Changing a nanobody's interface with a 3-keto-5-aminohexanoate cleavage protein

The starting design was a 123-residue nanobody that sat with its CDR2 and CDR3 loops against helices and adjoining loops of the target, a 3-keto-5-aminohexanoate cleavage protein from Actinomycetes. All structures and binding effects here were computed, and only experiments could confirm them.

Target sequence: MLLTVCVNGARNPEDHPALVADPAIVAADAARAIAAGAGEVHVHAKRPGGRDSLRAEDVARWLGAFRAALPGVRIGLTTGAWAAGSPEERLAQVRSWEALPDLVSVNWHEEGADELAELLLERGVEVEAGLWSPAAARAWARSPLAPGCHRALVELPDLPAGEIRPAAEAVLVELAAAPRRPPVLLHGEERSTWTATLLALEMGLGTRIGLEDTLTLPDGTRAASNAELVERCLDFLGIDPSAMPS

Starting design: EVQLVESGGGLVQPGGSLRLSCAASGFTISKYNMYWVRQAPGKGLEWVSEIFFFIPFNKYADSVEGRFTISRDNAKNTLYLQMNSLRPEDTAVYYCAKPNQGTWGFDDEDLSRGQGTLVTVSS

Predicted starting complex, target first:
Amino acid sequence: MLLTVCVNGARNPEDHPALVADPAIVAADAARAIAAGAGEVHVHAKRPGGRDSLRAEDVARWLGAFRAALPGVRIGLTTGAWAAGSPEERLAQVRSWEALPDLVSVNWHEEGADELAELLLERGVEVEAGLWSPAAARAWARSPLAPGCHRALVELPDLPAGEIRPAAEAVLVELAAAPRRPPVLLHGEERSTWTATLLALEMGLGTRIGLEDTLTLPDGTRAASNAELVERCLDFLGIDPSAMPS
Amino acid sequence: EVQLVESGGGLVQPGGSLRLSCAASGFTISKYNMYWVRQAPGKGLEWVSEIFFFIPFNKYADSVEGRFTISRDNAKNTLYLQMNSLRPEDTAVYYCAKPNQGTWGFDDEDLSRGQGTLVTVSS
């Protein structure tokens, strides 16, 4: 089972002590989460003031810290539309990157997703398709770029317990209907988080855990770190950490 | 040991029907996506149908959609292919298949399959 740790997200820095704008501190936290059993890292690069950034200098600073702390680990970045003023600005910022991640998530419901993904693929950056709805999954599956994408990420918003599995199934049906299916990770935010990890295990998919998605453990208590979330995820799924791919 | 035993093939006239069975042992079919594939004389392996274990969705090749129905009986650990309105071009050896890894995608090099059952559609 592939397990990605999503170490920060777009959360406010005040939401948790680990959500700081210092990339060296966040990279050290990510390294502990990898040591706990995660196989890859997903991170949001930040401006010095803590807001999400796609600026080349911020991306380079964050990648540099993560490469130093996590040699040989695949590093994924976001390209969420909220980090730029327009699809054109987002594309121009990403085009300006000289330091490149291994992987970039692209939300397929966002305007300009195909053009952004094409740029990234042409530059040798792997693309993870972020799929938040059945409509996004259909749009991605029909894109001529889909065969070149590294994997799909089925993303569940914060949902009541009874809605989580139906939401996941609706997206997965659209992917199953496509001519070709990449590897799939399934994850969820907030109330969807822990149930999504169980569904991913049941369905033979990869999953994701981290402070981006939840600040709480399965018992409702506050998570101390990304490493604790990874440890508790493996315990919650009944997986021996020594059996995880390294 | 994973074993798949196909049966139910035979000679049938065009427009006829056959029901293929696949008895599985060494694993639980309700925990895997299962496939029917076929190989016509002198041709490569062709994907025919897929049943998913975790979503209520069955998938068919365009050439058989509307005529073939995949199903499973979890209590008997058995996969089925109901074939209706058979055509001469459906003549092939039919195999049921299981992915070797718990992958969700089809990969014809990563499948366990049985010996197959011959279906001949001829007037």

Numbering runs sequentially along each chain and follows no antibody scheme. In the binder's CDR2, Phe52, Phe53, Phe54, Ile55 and Phe57 covered a largely nonpolar helical surface. Binder Glu50 formed a salt bridge with target Arg181, and binder Lys59 hydrogen-bonded to the backbone of target Ala176 and Ala178. From CDR3, Trp104 lay against target Leu172, Leu175, Ala176, Arg181, Val184 and Leu205. Each trial changed the best design so far, called the incumbent.

Trial 1 was I55Y/W104Y. Binder Ile55 had touched target Glu169, Leu172 and Val173, while Trp104, besides its packing, had hydrogen-bonded to the backbone of target Pro182. The pair likely disfavored complex formation strongly. No reliable pose emerged. Tyrosine may have been too bulky at 55 or unable to match the indole's reach at 104.

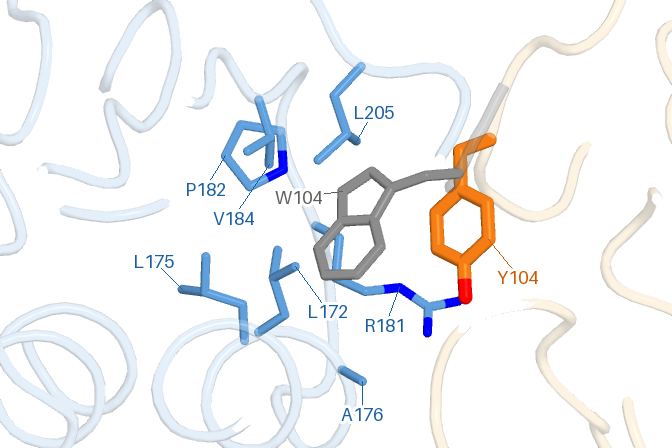
W104Y overlaid on the earlier pose near target Leu172, Arg181 and Pro182, with the old side chain gray, the new one orange and target residues blue. Here and below, any dashes link polar atoms that lie close in one sampled model; the text goes by what most predictions agree on, which may be fewer bonds.

Trial 2, F54W, enlarged a binder ring that had rested on target Leu172 and Met203. In the model, the variant seemed to bind less strongly than the incumbent. Its placement was uncertain, but the indole may have been too large for this spot between helices.

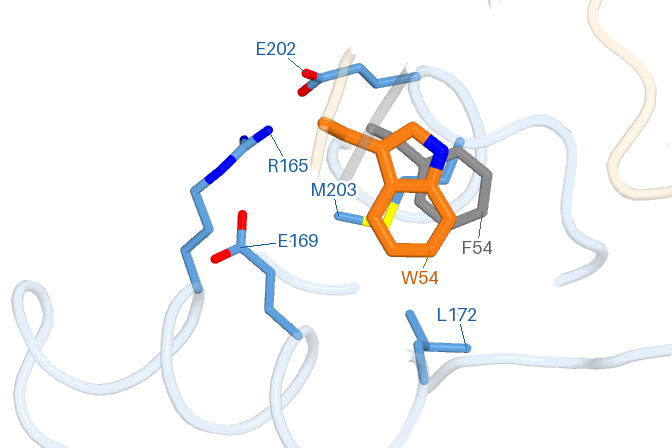
F54W near target Arg165, Leu172 and Met203.

Trial 3, I55Q/F106Y, changed binder Ile55, on the helix bearing target Leu172 and Val173, and CDR3's Phe106, which had grazed target Arg181. Judged against the incumbent, it conferred greatly diminished predicted binding. The complex could not be modelled confidently. Polar glutamine plausibly suited the nonpolar patch poorly, though its effect was not isolated.

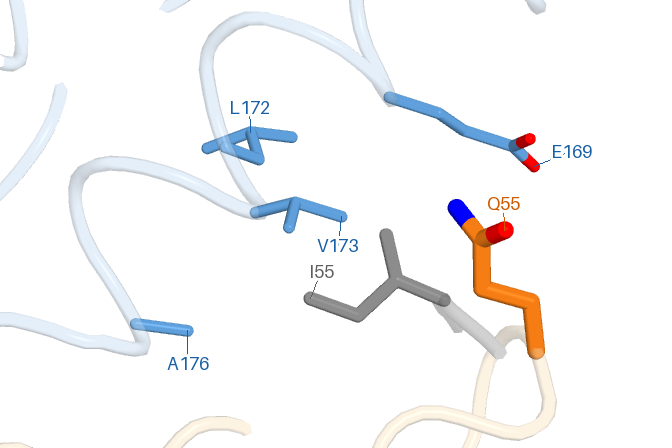
I55Q overlaid on the earlier pose near target Glu169, Leu172 and Val173.

Trial 4 was F57W/F106L. Binder Phe57 had covered target Val173, Ala176 and Ala177, with Phe106 at the interface's edge. The changes rendered the binder far less potent at binding in the model. No dependable pose resulted; perhaps the helix left no room for tryptophan, or leucine supported CDR3 less well.

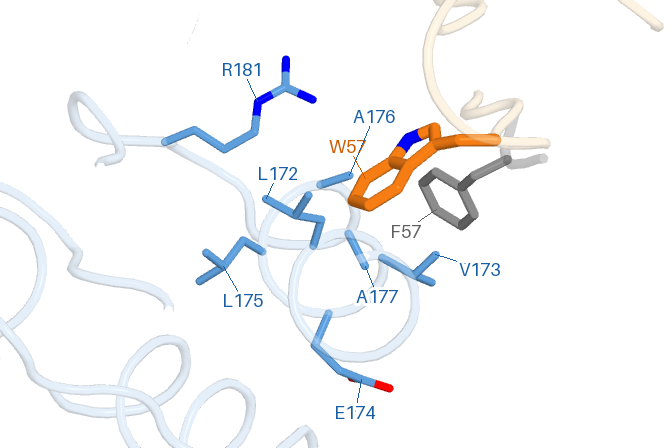
F57W overlaid on the earlier pose near target Val173, Ala176 and Ala177.

Trial 5 concerned G102A, at a CDR3 glycine without lasting target contact. Relative to the incumbent, predicted affinity was raised, and the change was carried forward. Ala102 only brushed target Met203 and Gly204, but binder Trp104 gained a backbone hydrogen bond to target Arg181. Alanine, being less flexible, may have steadied the loop.

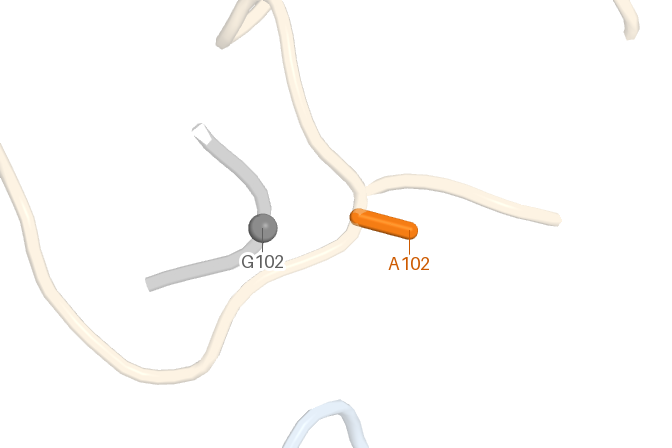
G102A, with no target residue near enough to draw.

Trial 6, F54Y, added a hydroxyl to the binder ring lying on target Leu172 and Met203. The model suggested that this left affinity lower than before. Tyr54 kept Met203 but lost Leu172, although binder Pro56 now met target Glu169. Accommodating the polar hydroxyl may have drawn the ring off the leucine.

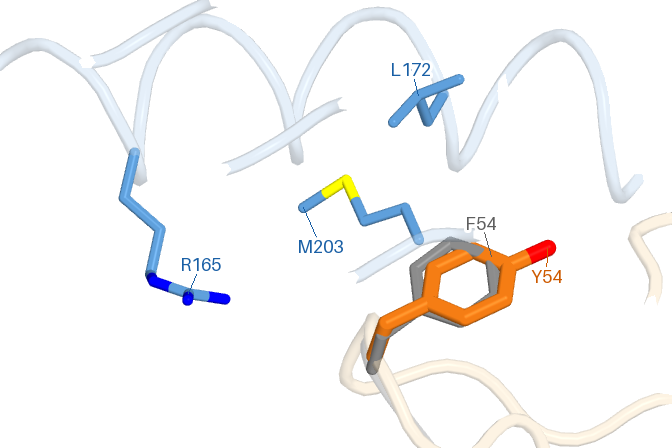
F54Y near target Arg165, Leu172 and Met203.

Trial 7, Q101V/D107S, replaced two CDR3 residues that had no persistent target contact. It likely left complex formation essentially unaffected, and the incumbent stayed. Neither new side chain engaged the target, which probably explained the indifference.

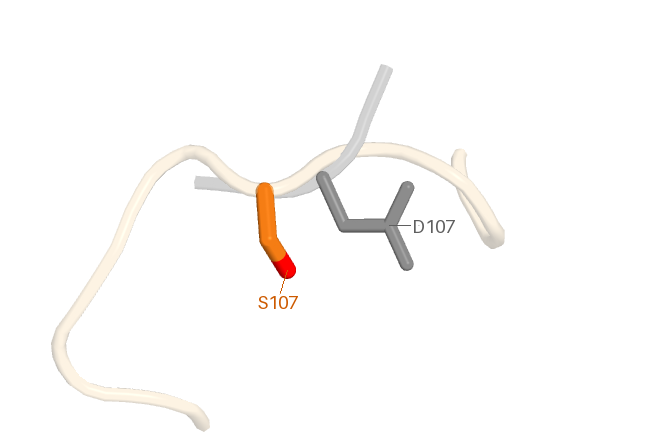
D107S, with no target residue near enough to draw.

Trial 8 was E50W/F57M. Binder Glu50 had paired with target Arg181, and Phe57 had lain over target Ala176 and Ala177. The modelled variant seemed to bind far less strongly than the incumbent. It had no convincing pose. Tryptophan could not preserve the salt bridge, and methionine lacked the flat ring; either loss could have mattered.

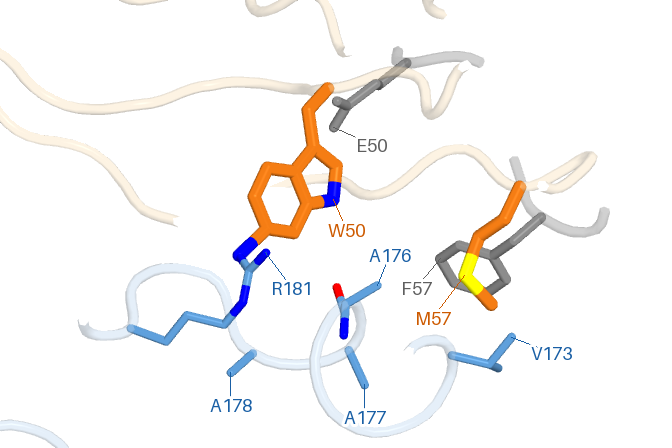
E50W/F57M near target Ala176, Ala177 and Arg181.

Trial 9, F52V/W104D, changed binder Phe52, which had touched target Ala176 and Arg181, and the extensively packed Trp104. Against the incumbent, it conferred sharply diminished computed binding. No trustworthy placement was found. Both side chains shrank, and aspartate's charge was probably unwelcome among the target's leucines and valine.

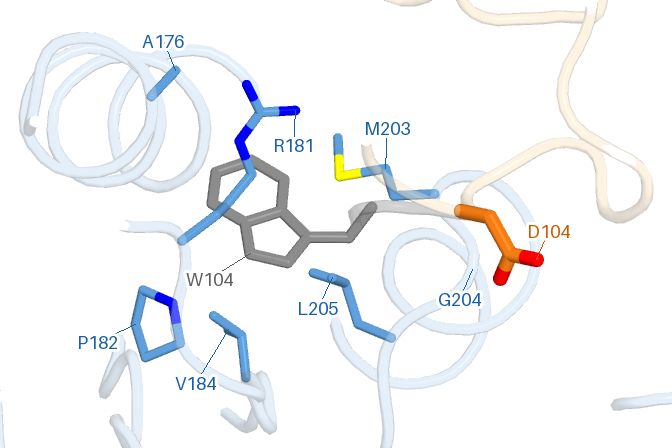
W104D overlaid on the earlier pose near target Arg181, Val184 and Leu205.

Trial 10 was A102G/T103Y, at CDR3 residues that had both lightly touched target Met203. It rendered the binder less potent at binding, by prediction. Neither replacement kept a stable contact. Restoring glycine presumably undid the earlier gain, though tyrosine may have contributed.

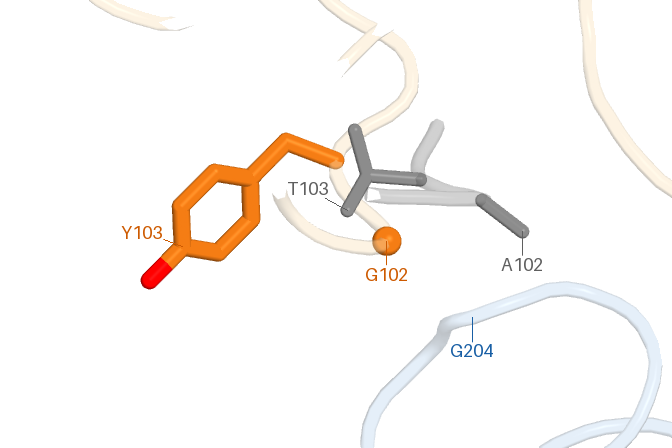
A102G/T103Y near target Gly204.

Trial 11 concerned Q101P, at a CDR3 glutamine with no sustained target contact. Relative to the incumbent, expected affinity was greatly lowered. Pro101 made no such contact either, so contacts did not explain the result. Since valine had been tolerated here alongside D107S, proline's constrained backbone may have distorted the loop.

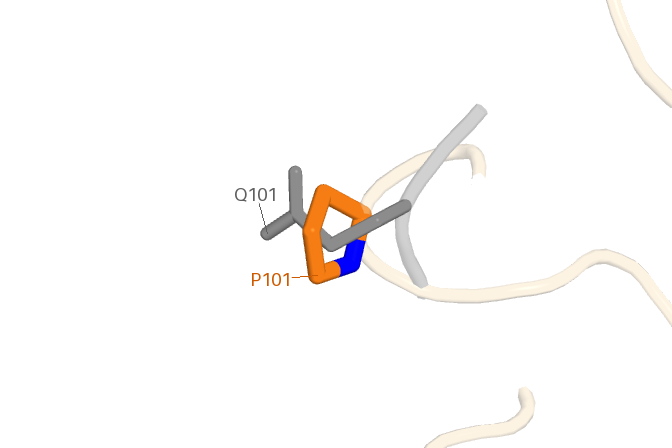
Q101P, with no target residue near enough to draw.

Trial 12 was G105F/D108I, in CDR3. Gly105 had skimmed target Arg181, and Asp108 had made no regular contact. The model suggested that the pair left affinity higher than before, and both were kept. Phe105 settled against target Pro182 and Pro183, while Ile108 stayed unengaged. Aromatic rings pack well on prolines, a plausible source of the gain, although the changes were not separated.

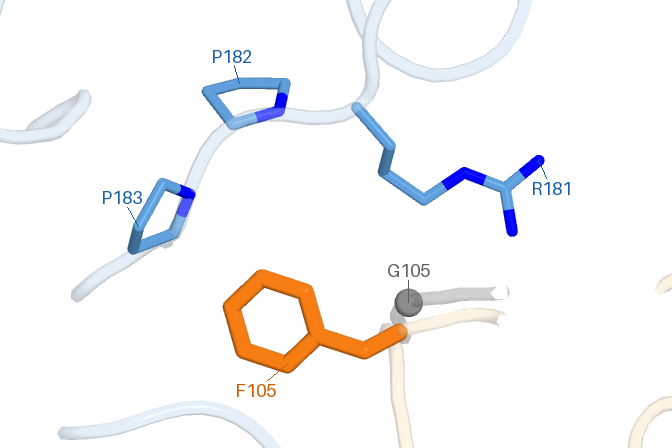
G105F near target Arg181, Pro182 and Pro183.

Trial 13 was F52V/F53L. Binder Phe52 had rested on target Ala176 and Arg181, and Phe53, initially on target Met203, by now lay against target Glu202. The pair likely disfavored complex formation severely. The pose was unresolved; smaller aliphatic side chains may have failed to fill the space the rings left.

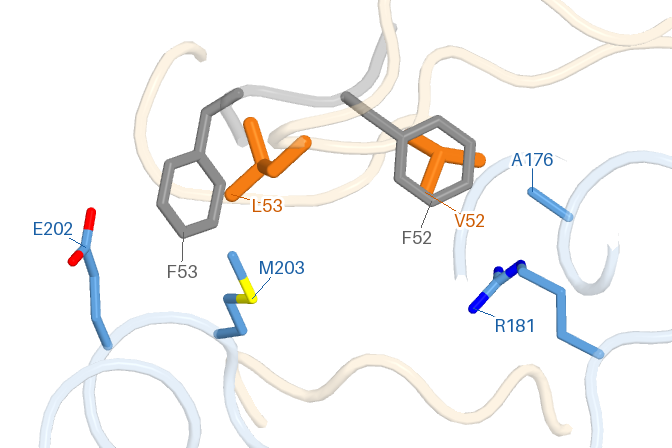
F52V/F53L near target Ala176, Arg181, Glu202 and Met203.

Trial 14 applied F54Y to the newer incumbent, whose Phe54 still touched target Leu172 and Met203. The variant seemed, in the prediction, to bind less strongly. Tyr54 again retained only Met203, supporting the inference that the leucine contact mattered.

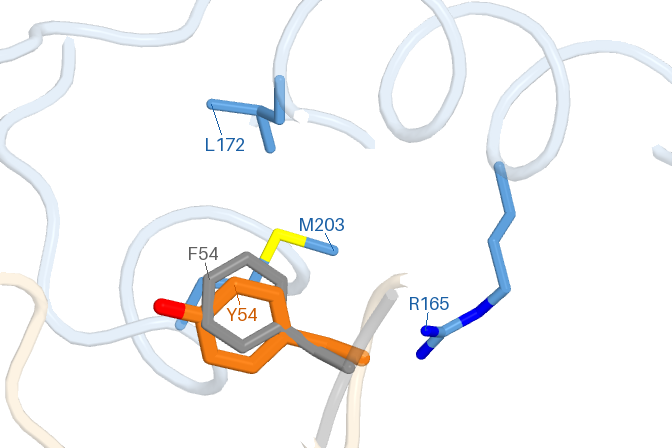
F54Y beside target Arg165, Leu172 and Met203.

Trial 15 was T103Q/F105M. Binder Thr103 had grazed target Met203 and Gly204, and Phe105 had covered target Pro182 and Pro183. Judged against the incumbent, the pair conferred improved predicted binding and was kept. Gln103 packed against target Gly204, and Met105 reached target Arg181 as well as both prolines. Long, flexible side chains may have followed these loops more closely, though neither change could be credited alone.

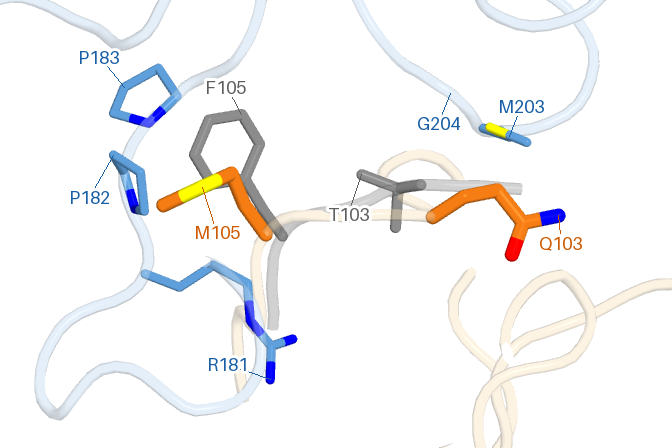
T103Q/F105M near target Arg181, Pro182, Pro183 and Gly204.

The best design overall carried G102A/T103Q/G105M/D108I, all in CDR3. It was predicted to bind far better than the start, with moderate confidence in its interface.

Final design: EVQLVESGGGLVQPGGSLRLSCAASGFTISKYNMYWVRQAPGKGLEWVSEIFFFIPFNKYADSVEGRFTISRDNAKNTLYLQMNSLRPEDTAVYYCAKPNQAQWMFDIEDLSRGQGTLVTVSS

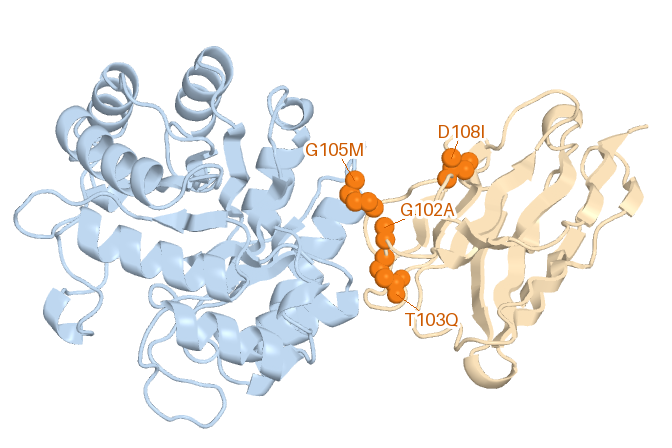
The final complex, with the target pale blue, the binder pale orange and side chains that differ from the start as orange spheres.

Against this target, the predictions favored preserving the binder's nonpolar core: phenylalanines at 52, 53, 54 and 57 and isoleucine at 55 along the helices, with Trp104 supplying both packing and hydrogen bonds. Binder Glu50 remained paired with target Arg181, and the untested Lys59 with the target's backbone. Gains came around that core, with alanine at binder position 102 and, in paired changes, glutamine at 103 and a sizable nonpolar residue such as methionine at 105, facing the target's prolines. The predictions disfavored tyrosine or tryptophan at 54 and proline at 101, as well as combinations that shrank the core rings, enlarged Phe57, made position 55 polar or bulky, or removed the salt bridge.